Mutating a minibinder against a LuxR family regulator

The target is a LuxR family transcriptional regulator from Truepera, or possibly one domain of it.

Target sequence: MHVWVFSDVRLLQRGLIELVTHLGFTAHAIHTPEVEVALWHLKRTAPPFPPPPPLPTLALFSGTEDDVIRLLQRGYRGYLSPQDDDAQLFKALQALRRGEIWASRELLTRTIGSLSTPQLTEREREVLGLLAQGLSNRAIGERLGISERTVKTHVANLFDKFGVRTRLELAAQVQP

Starting binder sequence: SEEERTEDERMLAWFRRILSGLYRPLARMSPEELERALRELADAFDLTERQFRAFVAWFRAEMAAR

The two are predicted to dock like this:
């Protein structure tokens, strides 16, 4: 299995490459056509977290469960704590290659629940509903009696709350 | 406390695994380069100052044993 290993911390990047190689995988420091999964170290930062690359990505992260839920909502397909051992890393990478998600059942349940029913303001619900009908931000603003700029602010907040990357993904969050 | 020792031991076991293949590059660093590198690694995992001191003490013992 070919694994793209990334960290902004040089020593950690090198250490993770050595570790992944020791587990019997082929580690790459850059995205190449052969890579099947990514292992990305993420620093704890204020949201939003960076979007994952367009392949199954395991986040190595030290943070809260709420932070992990946000990572999963952004499209990461797994989470690993620095407290987890080599066997967990091996299993996680194998699971991601198979198209599975590596997270506890509790975190997955909470993540799915958050996607279905995140806490929205009344205005955000109104904007989401009209967005799902295909209205432009300008048309939403006209319908709601607010500026297009105000609508863009609500849409940005909706992206953050749903942890999605595209307007299409956001529109898909609407419950009937 | 006993919970703090257990967390520190898991942290150190993790860094032992991460650093196991890096002994030679680390041995070539100046003291200043090494301290900067260890601080960056500790910051990557949001270690407290207490945890950082434990990490540095452990690392120095590992290097001396080699």

Nothing here has been measured in a laboratory: all structures and effects on binding are computed predictions.

The starting binder is the first template, the design on which a mutant is built and against which it is judged. G21R and L22W alter its helix 2, where G21 grazes target E18 and L22 rests against target L11, R14 and G15. Is this pair bad news for predicted binding?

Yes, very bad news. The mutant cannot be placed reliably on the target, so its contacts are unknown. Both side chains grow considerably, and they may crowd a spot where the binder lies close to a target helix.

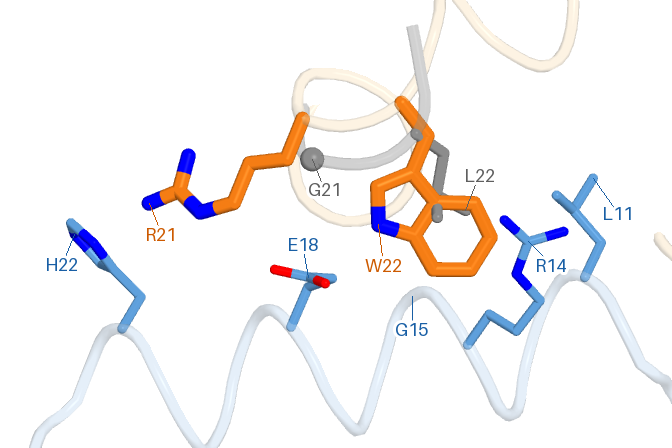
Binder mutations L22W and G21R beside target L11, R14, G15, E18 and H22, with old side chains gray, new ones orange and target residues blue. Dashes in these pictures mark polar contacts in a single prediction; the text counts only contacts that most of the models share.

R10F, I18S and L41N fall in helices 1, 2 and 3. Binder R10 touches target Q83, I18 touches target L12, G15 and L16, and L41 touches target L11 and L12. Is the expected effect on affinity positive, negative or null?

Strongly negative, most likely, and no dependable bound structure emerges. Polar serine and asparagine are probably poor partners for the target's leucines, though the mutations cannot be judged separately.

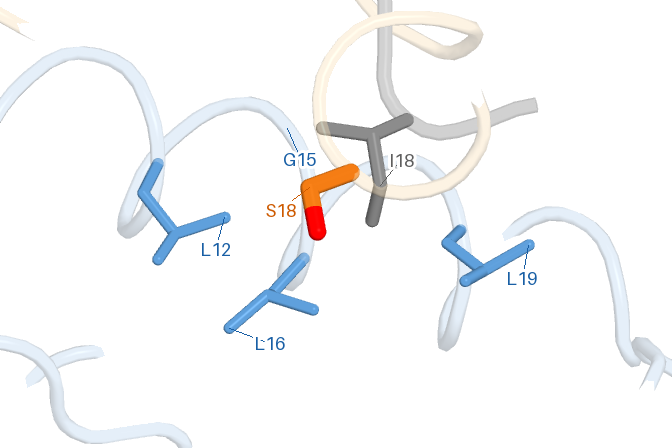
Binder mutation I18S with target L12, G15, L16 and L19.

The next mutant combines R10T, W14E and F45T. Binder R10 meets target Q83, W14 in helix 2 lies on target L60 and P82, and F45 in helix 3 nestles among target L12, H41, L60 and P82. Is it predicted to strengthen or weaken binding?

It is predicted to weaken binding greatly, again leaving the complex uncertain. Trading two aromatic rings for a charge and a small polar group plausibly strips the cover from a largely nonpolar patch.

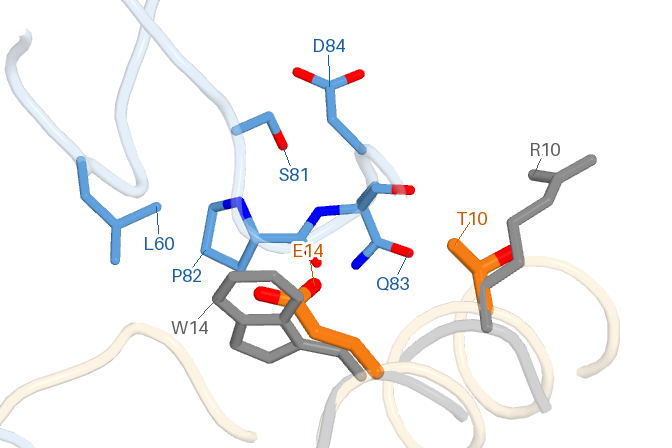
W14E and R10T, with the mutant laid onto the template's pose, near target L60, S81, P82, Q83 and D84.

R17K, L22D and A37V come together. Binder R17 in helix 2 hydrogen-bonds to the backbone of target D84, touches D85 and forms a salt bridge with D86. Binder L22 covers target L11, R14 and G15, while A37 in helix 3 brushes target L11. Is this bad news for modelled binding?

Yes, it is bad news. K17 keeps the salt bridge and touches target L19, and V37 still brushes target L11, but D22 holds no lasting contact. Binder P25 also leaves target R14, and F45 leaves target H41. Losing the nonpolar side chain at position 22 seems the likeliest cause.

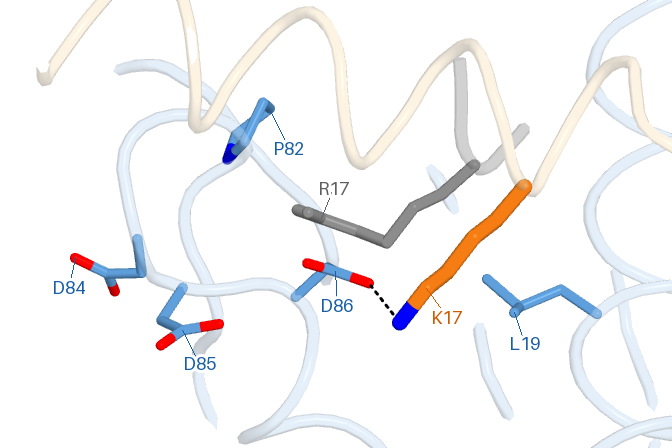
Binder mutation R17K with target L19, P82, D84, D85 and D86.

M11E changes a binder loop residue that skims target Q83, and W14L replaces the ring lying on target L60 and P82. How would you rate the pair for predicted affinity: positive, negative or null?

Strongly positive, most likely, and this mutant becomes the template. L14 fits against target L80, P82, D85 and L89, and its backbone hydrogen-bonds to the backbones of target P82 and D84. Binder L12 now reaches target P82 and Q83, and A13 reaches target D85, while E11 still only skims Q83. The smaller leucine may let the main chain settle against the target's loop, although a contribution from M11E cannot be excluded.

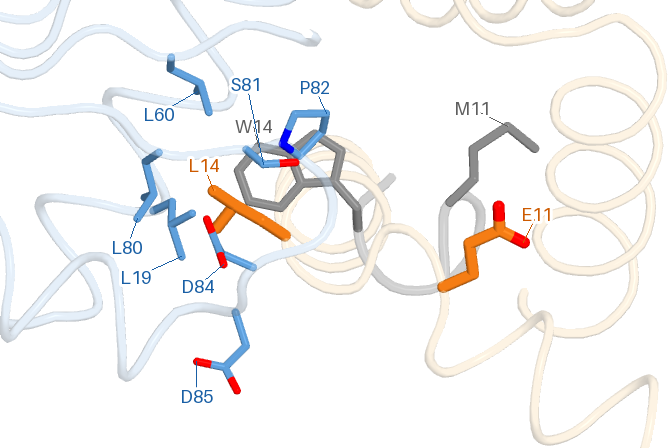
Binder mutations W14L and M11E with target L19, L60, L80, S81, P82, D84 and D85.

S20R in helix 2 and A61R in helix 4 replace binder residues that have no lasting contact with the target. Are they predicted to strengthen or weaken binding?

Neither; predicted binding stays about the same, and the template is kept. Neither arginine finds a partner on the target, which probably explains why the added charge matters so little.

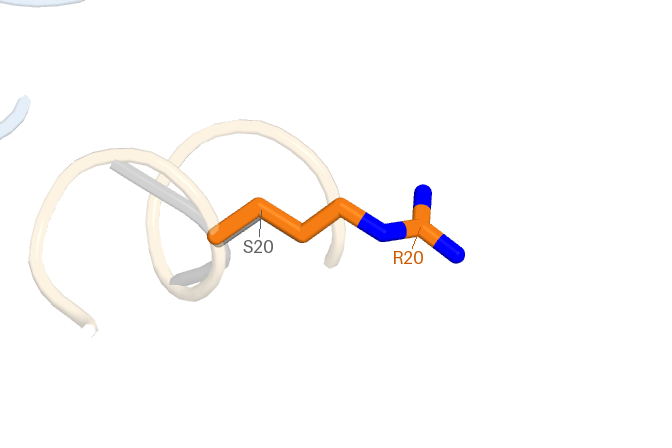
Binder mutation S20R, with no target residue near enough to draw.

Consider A13R, P25I and F55V. In helix 2, binder A13 touches target D85 and P25 touches target R14, while F55 in helix 4 lies outside the interface. Are these mutations bad news for predicted binding?

No, they are good news, and all three enter the template. R13 forms a salt bridge with target D85 and a backbone hydrogen bond with target P82. I25 stays on target R14, and V55 makes no contact. Binder A44 gains contact with target V9, while L14 loses target L80 and R17 loses target L19. The new charge pair is a plausible cause, but removing a proline may also steady helix 2.

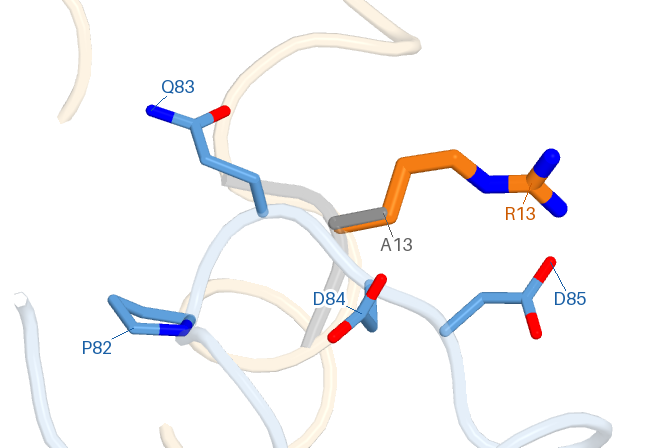
Binder mutation A13R with target P82, Q83, D84 and D85.

In the mutant R16I, I18V and V56E, only binder I18 starts out against the target, on L12, G15 and L16. R16 sits in helix 2 and V56 in helix 4. Is the expected effect on affinity positive, negative or null?

Negative, most likely. V18 no longer reaches target L16, and I16 and E56 make no contact. Binder L12 loses its hold on target P82 and Q83, although L14 picks up target L60 and R17 picks up target L19. Valine, one carbon smaller than isoleucine, may fill this nonpolar site less well.

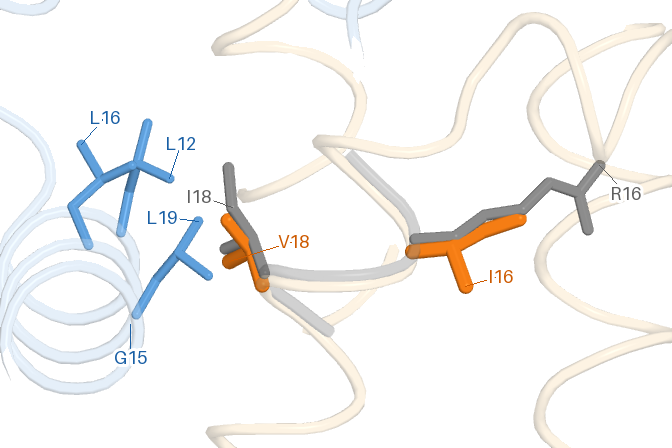
Binder mutations I18V and R16I with target L12, G15, L16 and L19.

L22I and F45I both introduce isoleucine. Binder L22 covers target L11, R14 and G15. In this template F45 touches target L12, H41, L60, F61 and P82 and makes a backbone hydrogen bond to S62. Is the mutant predicted to strengthen or weaken binding?

It is predicted to weaken it. I22 loses target G15, I45 keeps only target P82, and binder L12 again comes away from the target. Being hydrophobic is apparently not enough: isoleucine branches near the backbone and probably cannot match the reach of the ring or the shape of the leucine.

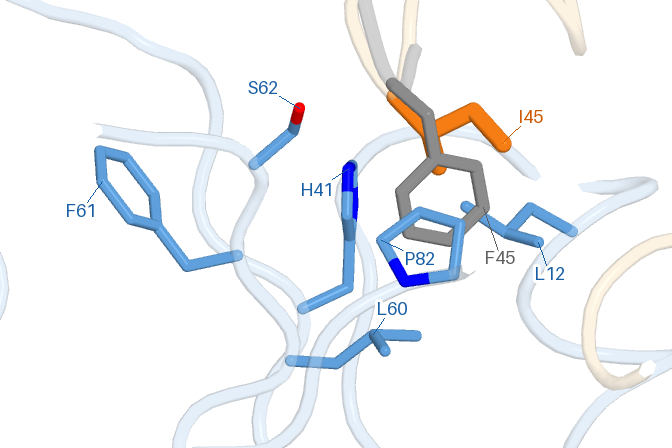
Binder mutation F45I with target L12, H41, L60, F61, S62 and P82.

R16I and I18V now appear without V56E. Binder R16 has no steady partner, and I18 lies on target L12, G15 and L16. Is the pair bad news for computed binding?

Yes, it is bad news. Once more V18 misses target L16, and binder L12 releases target P82 and Q83. V56E is therefore not needed for the decline, and I18V, being at the interface, is the stronger suspect.

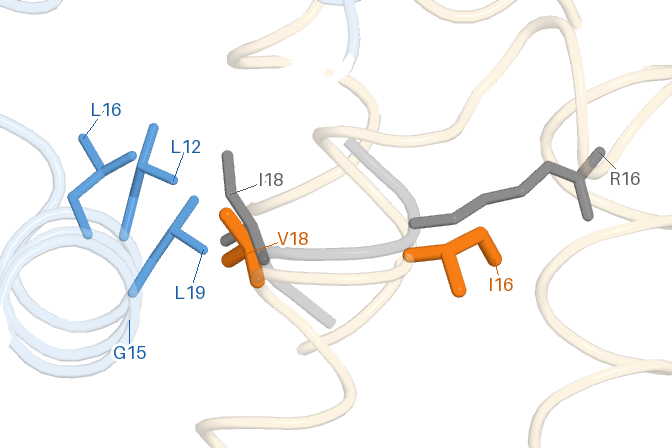
The binder's I18V and R16I pair beside target L12, G15, L16 and L19.

I18V, on that same patch of target L12, G15 and L16, is next joined by R28A in helix 2 and L47Y in a loop. Neither binder R28 nor L47 engages the target. Would you rate the set positive, negative or null for predicted affinity?

Negative, most likely. A28 makes no contact and Y47 only grazes target P82, while binder V18 and L12 lose the same contacts as before. Since R16I is absent, the case against valine grows.

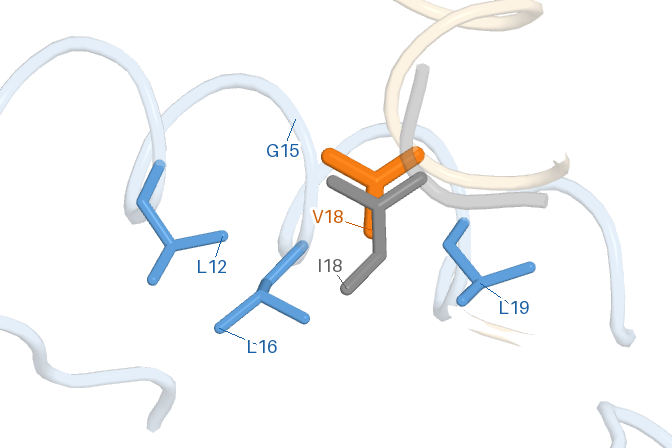
Binder mutation I18V with target L12, G15, L16 and L19.

Another mutant carries R17G, I18V and L47Y. Binder R17 now hydrogen-bonds to target H22 and pairs with target D86, I18 covers target L12, G15 and L16, and L47 has no partner. Is binding predicted to strengthen or weaken?

It is predicted to weaken. G17 only skims target L19 and D86, and Y47 skims target P82 and Q83. Binder L12 disengages, though R13 gains target Q83 and D84, and L14 gains target L19. Here V18 does retain target L16, so that contact alone cannot explain every valine mutant. A looser overall fit or the missing arginine could be responsible.

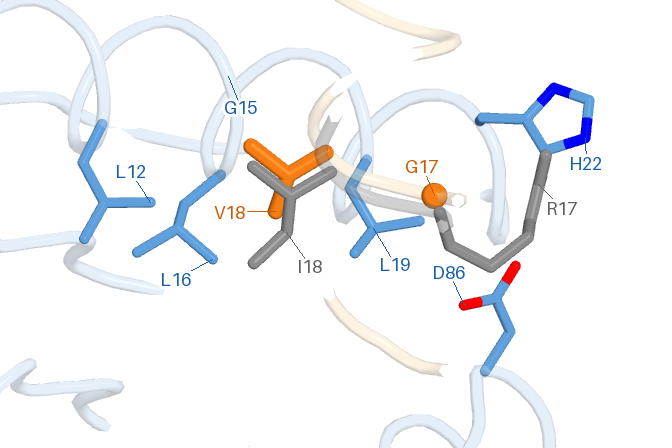
Binder mutations I18V and R17G with target L12, G15, L16, L19, H22 and D86.

Take I18V with E35R in helix 3 and T48S in a loop. Of the original binder residues, only I18 touches the target, at L12, G15 and L16. Is this combination bad news for predicted binding?

Yes, it is bad news. R35 and S48 stay clear of the target, V18 loses target L16, and binder L12 lets go again. I18V is never tried alone, but a decline with such varied companions suggests that isoleucine suits the site better.

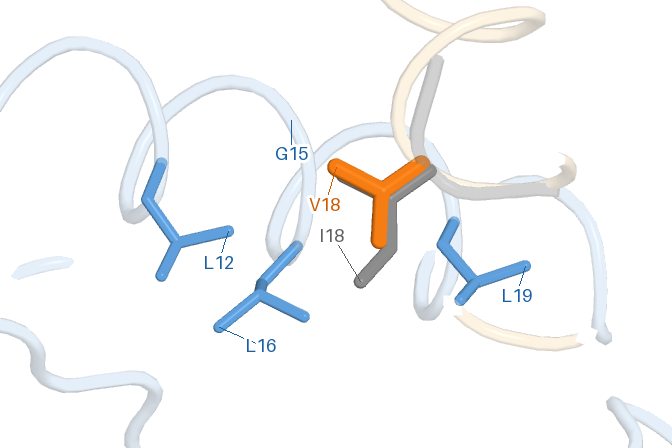
Target L12, G15, L16 and L19 around binder mutation I18V.

T6R alters a helix 1 residue with no target partner, and R17G removes the binder side chain that bonds with target H22 and D86. Is the expected effect on affinity positive, negative or null?

Null, most likely, so the template stands. R6 makes no contact, and G17 merely brushes target L19 and D86. Binder E11 gains a backbone hydrogen bond to target Q83 as binder L12 loses its own, and L14 trades target D86 for D84. The R17 salt bridge appears dispensable, perhaps because water competes for such charges or because these shifts compensate.

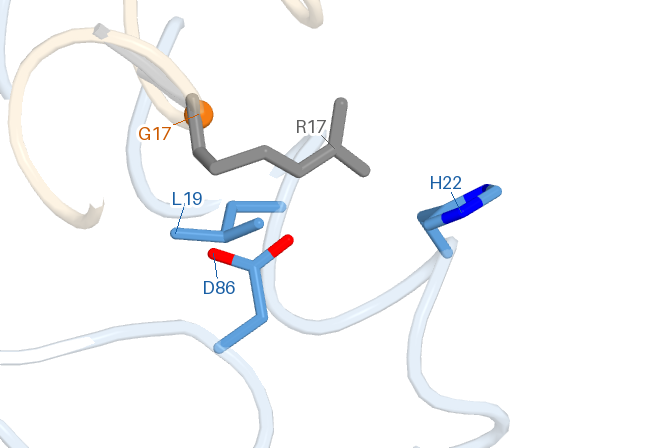
Binder mutation R17G with target L19, H22 and D86.

E11K, G21P and I25V are made together. Binder E11 lightly touches target Q83, G21 lightly touches target E18, and I25 leans on target R14. Is the mutant predicted to strengthen or weaken binding?

It is predicted to weaken binding greatly. K11 and P21 actually make fuller contact with target Q83 and E18, respectively, but V25 only grazes target L11 and R14, and binder L12 detaches. The contacts hardly explain so large a drop. Proline lacks a backbone amide hydrogen and may distort helix 2, though its effect is not isolated.

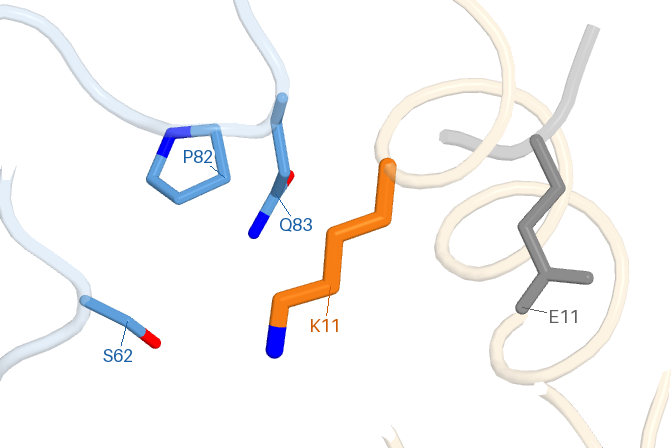
E11K, with the old binder laid onto the new pose, near target S62, P82 and Q83.

Consider L12I, F15M and T48S. Binder L12, in a loop, lies on target P82 and Q83 with a backbone hydrogen bond to Q83. F15 in helix 2 bonds backbone to backbone with target P82, and T48 has no partner. Is this bad news for modelled binding?

No, it is neither good nor bad, and the template is unchanged. None of the new residues holds a steady contact. Binder L14 gains target L60 but loses L89 and its hydrogen bond to P82, and F45 loses target F61. The contacts do not explain this tolerance, which cautions against blaming earlier declines on the release of binder L12.

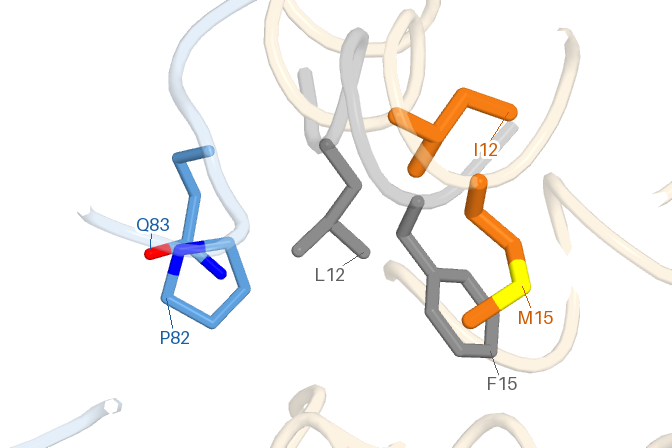
Binder mutations L12I and F15M with target P82 and Q83.

The best design overall carries M11E, A13R, W14L, P25I and F55V. It is predicted to bind far better than the starting binder, and its interface is modelled with confidence.

Final binder sequence: SEEERTEDERELRLFRRILSGLYRILARMSPEELERALRELADAFDLTERQFRAVVAWFRAEMAAR

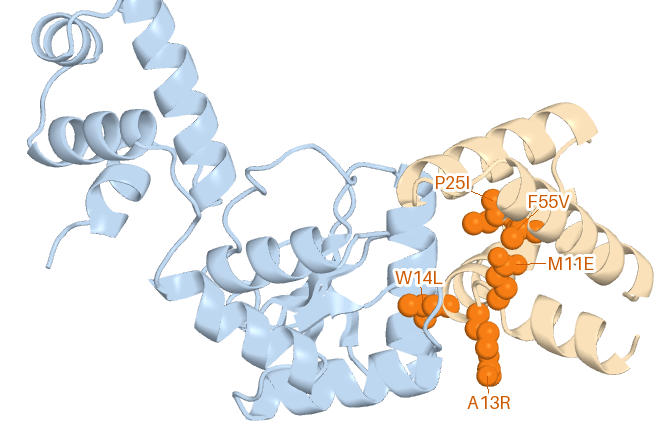
The whole final complex, with the target pale blue, the binder pale orange and side chains that differ from the start as orange spheres.

The predictions favor a binder that covers target L11, L12, G15 and L16 with well-fitted nonpolar side chains: isoleucine at binder position 18 and leucines at 22 and 41. Phenylalanine at 45 extends that cover to target H41, L60, F61 and P82. Along the target loop from P82 to D85, they favor backbone hydrogen bonds, with leucine in place of tryptophan at binder position 14 and an arginine at 13 facing target D85. Isoleucine at 25 rests on target R14, while the binder's side chains at 12, 15 and 17 appear more forgiving.

The predictions disfavor mutants that put polar or charged residues in the nonpolar core of the interface, shorten binder I18 to valine, swap L22 and F45 for isoleucine, add bulk at 21 and 22, or place proline at 21. Each of these preferences is inferred from mutations made in combination.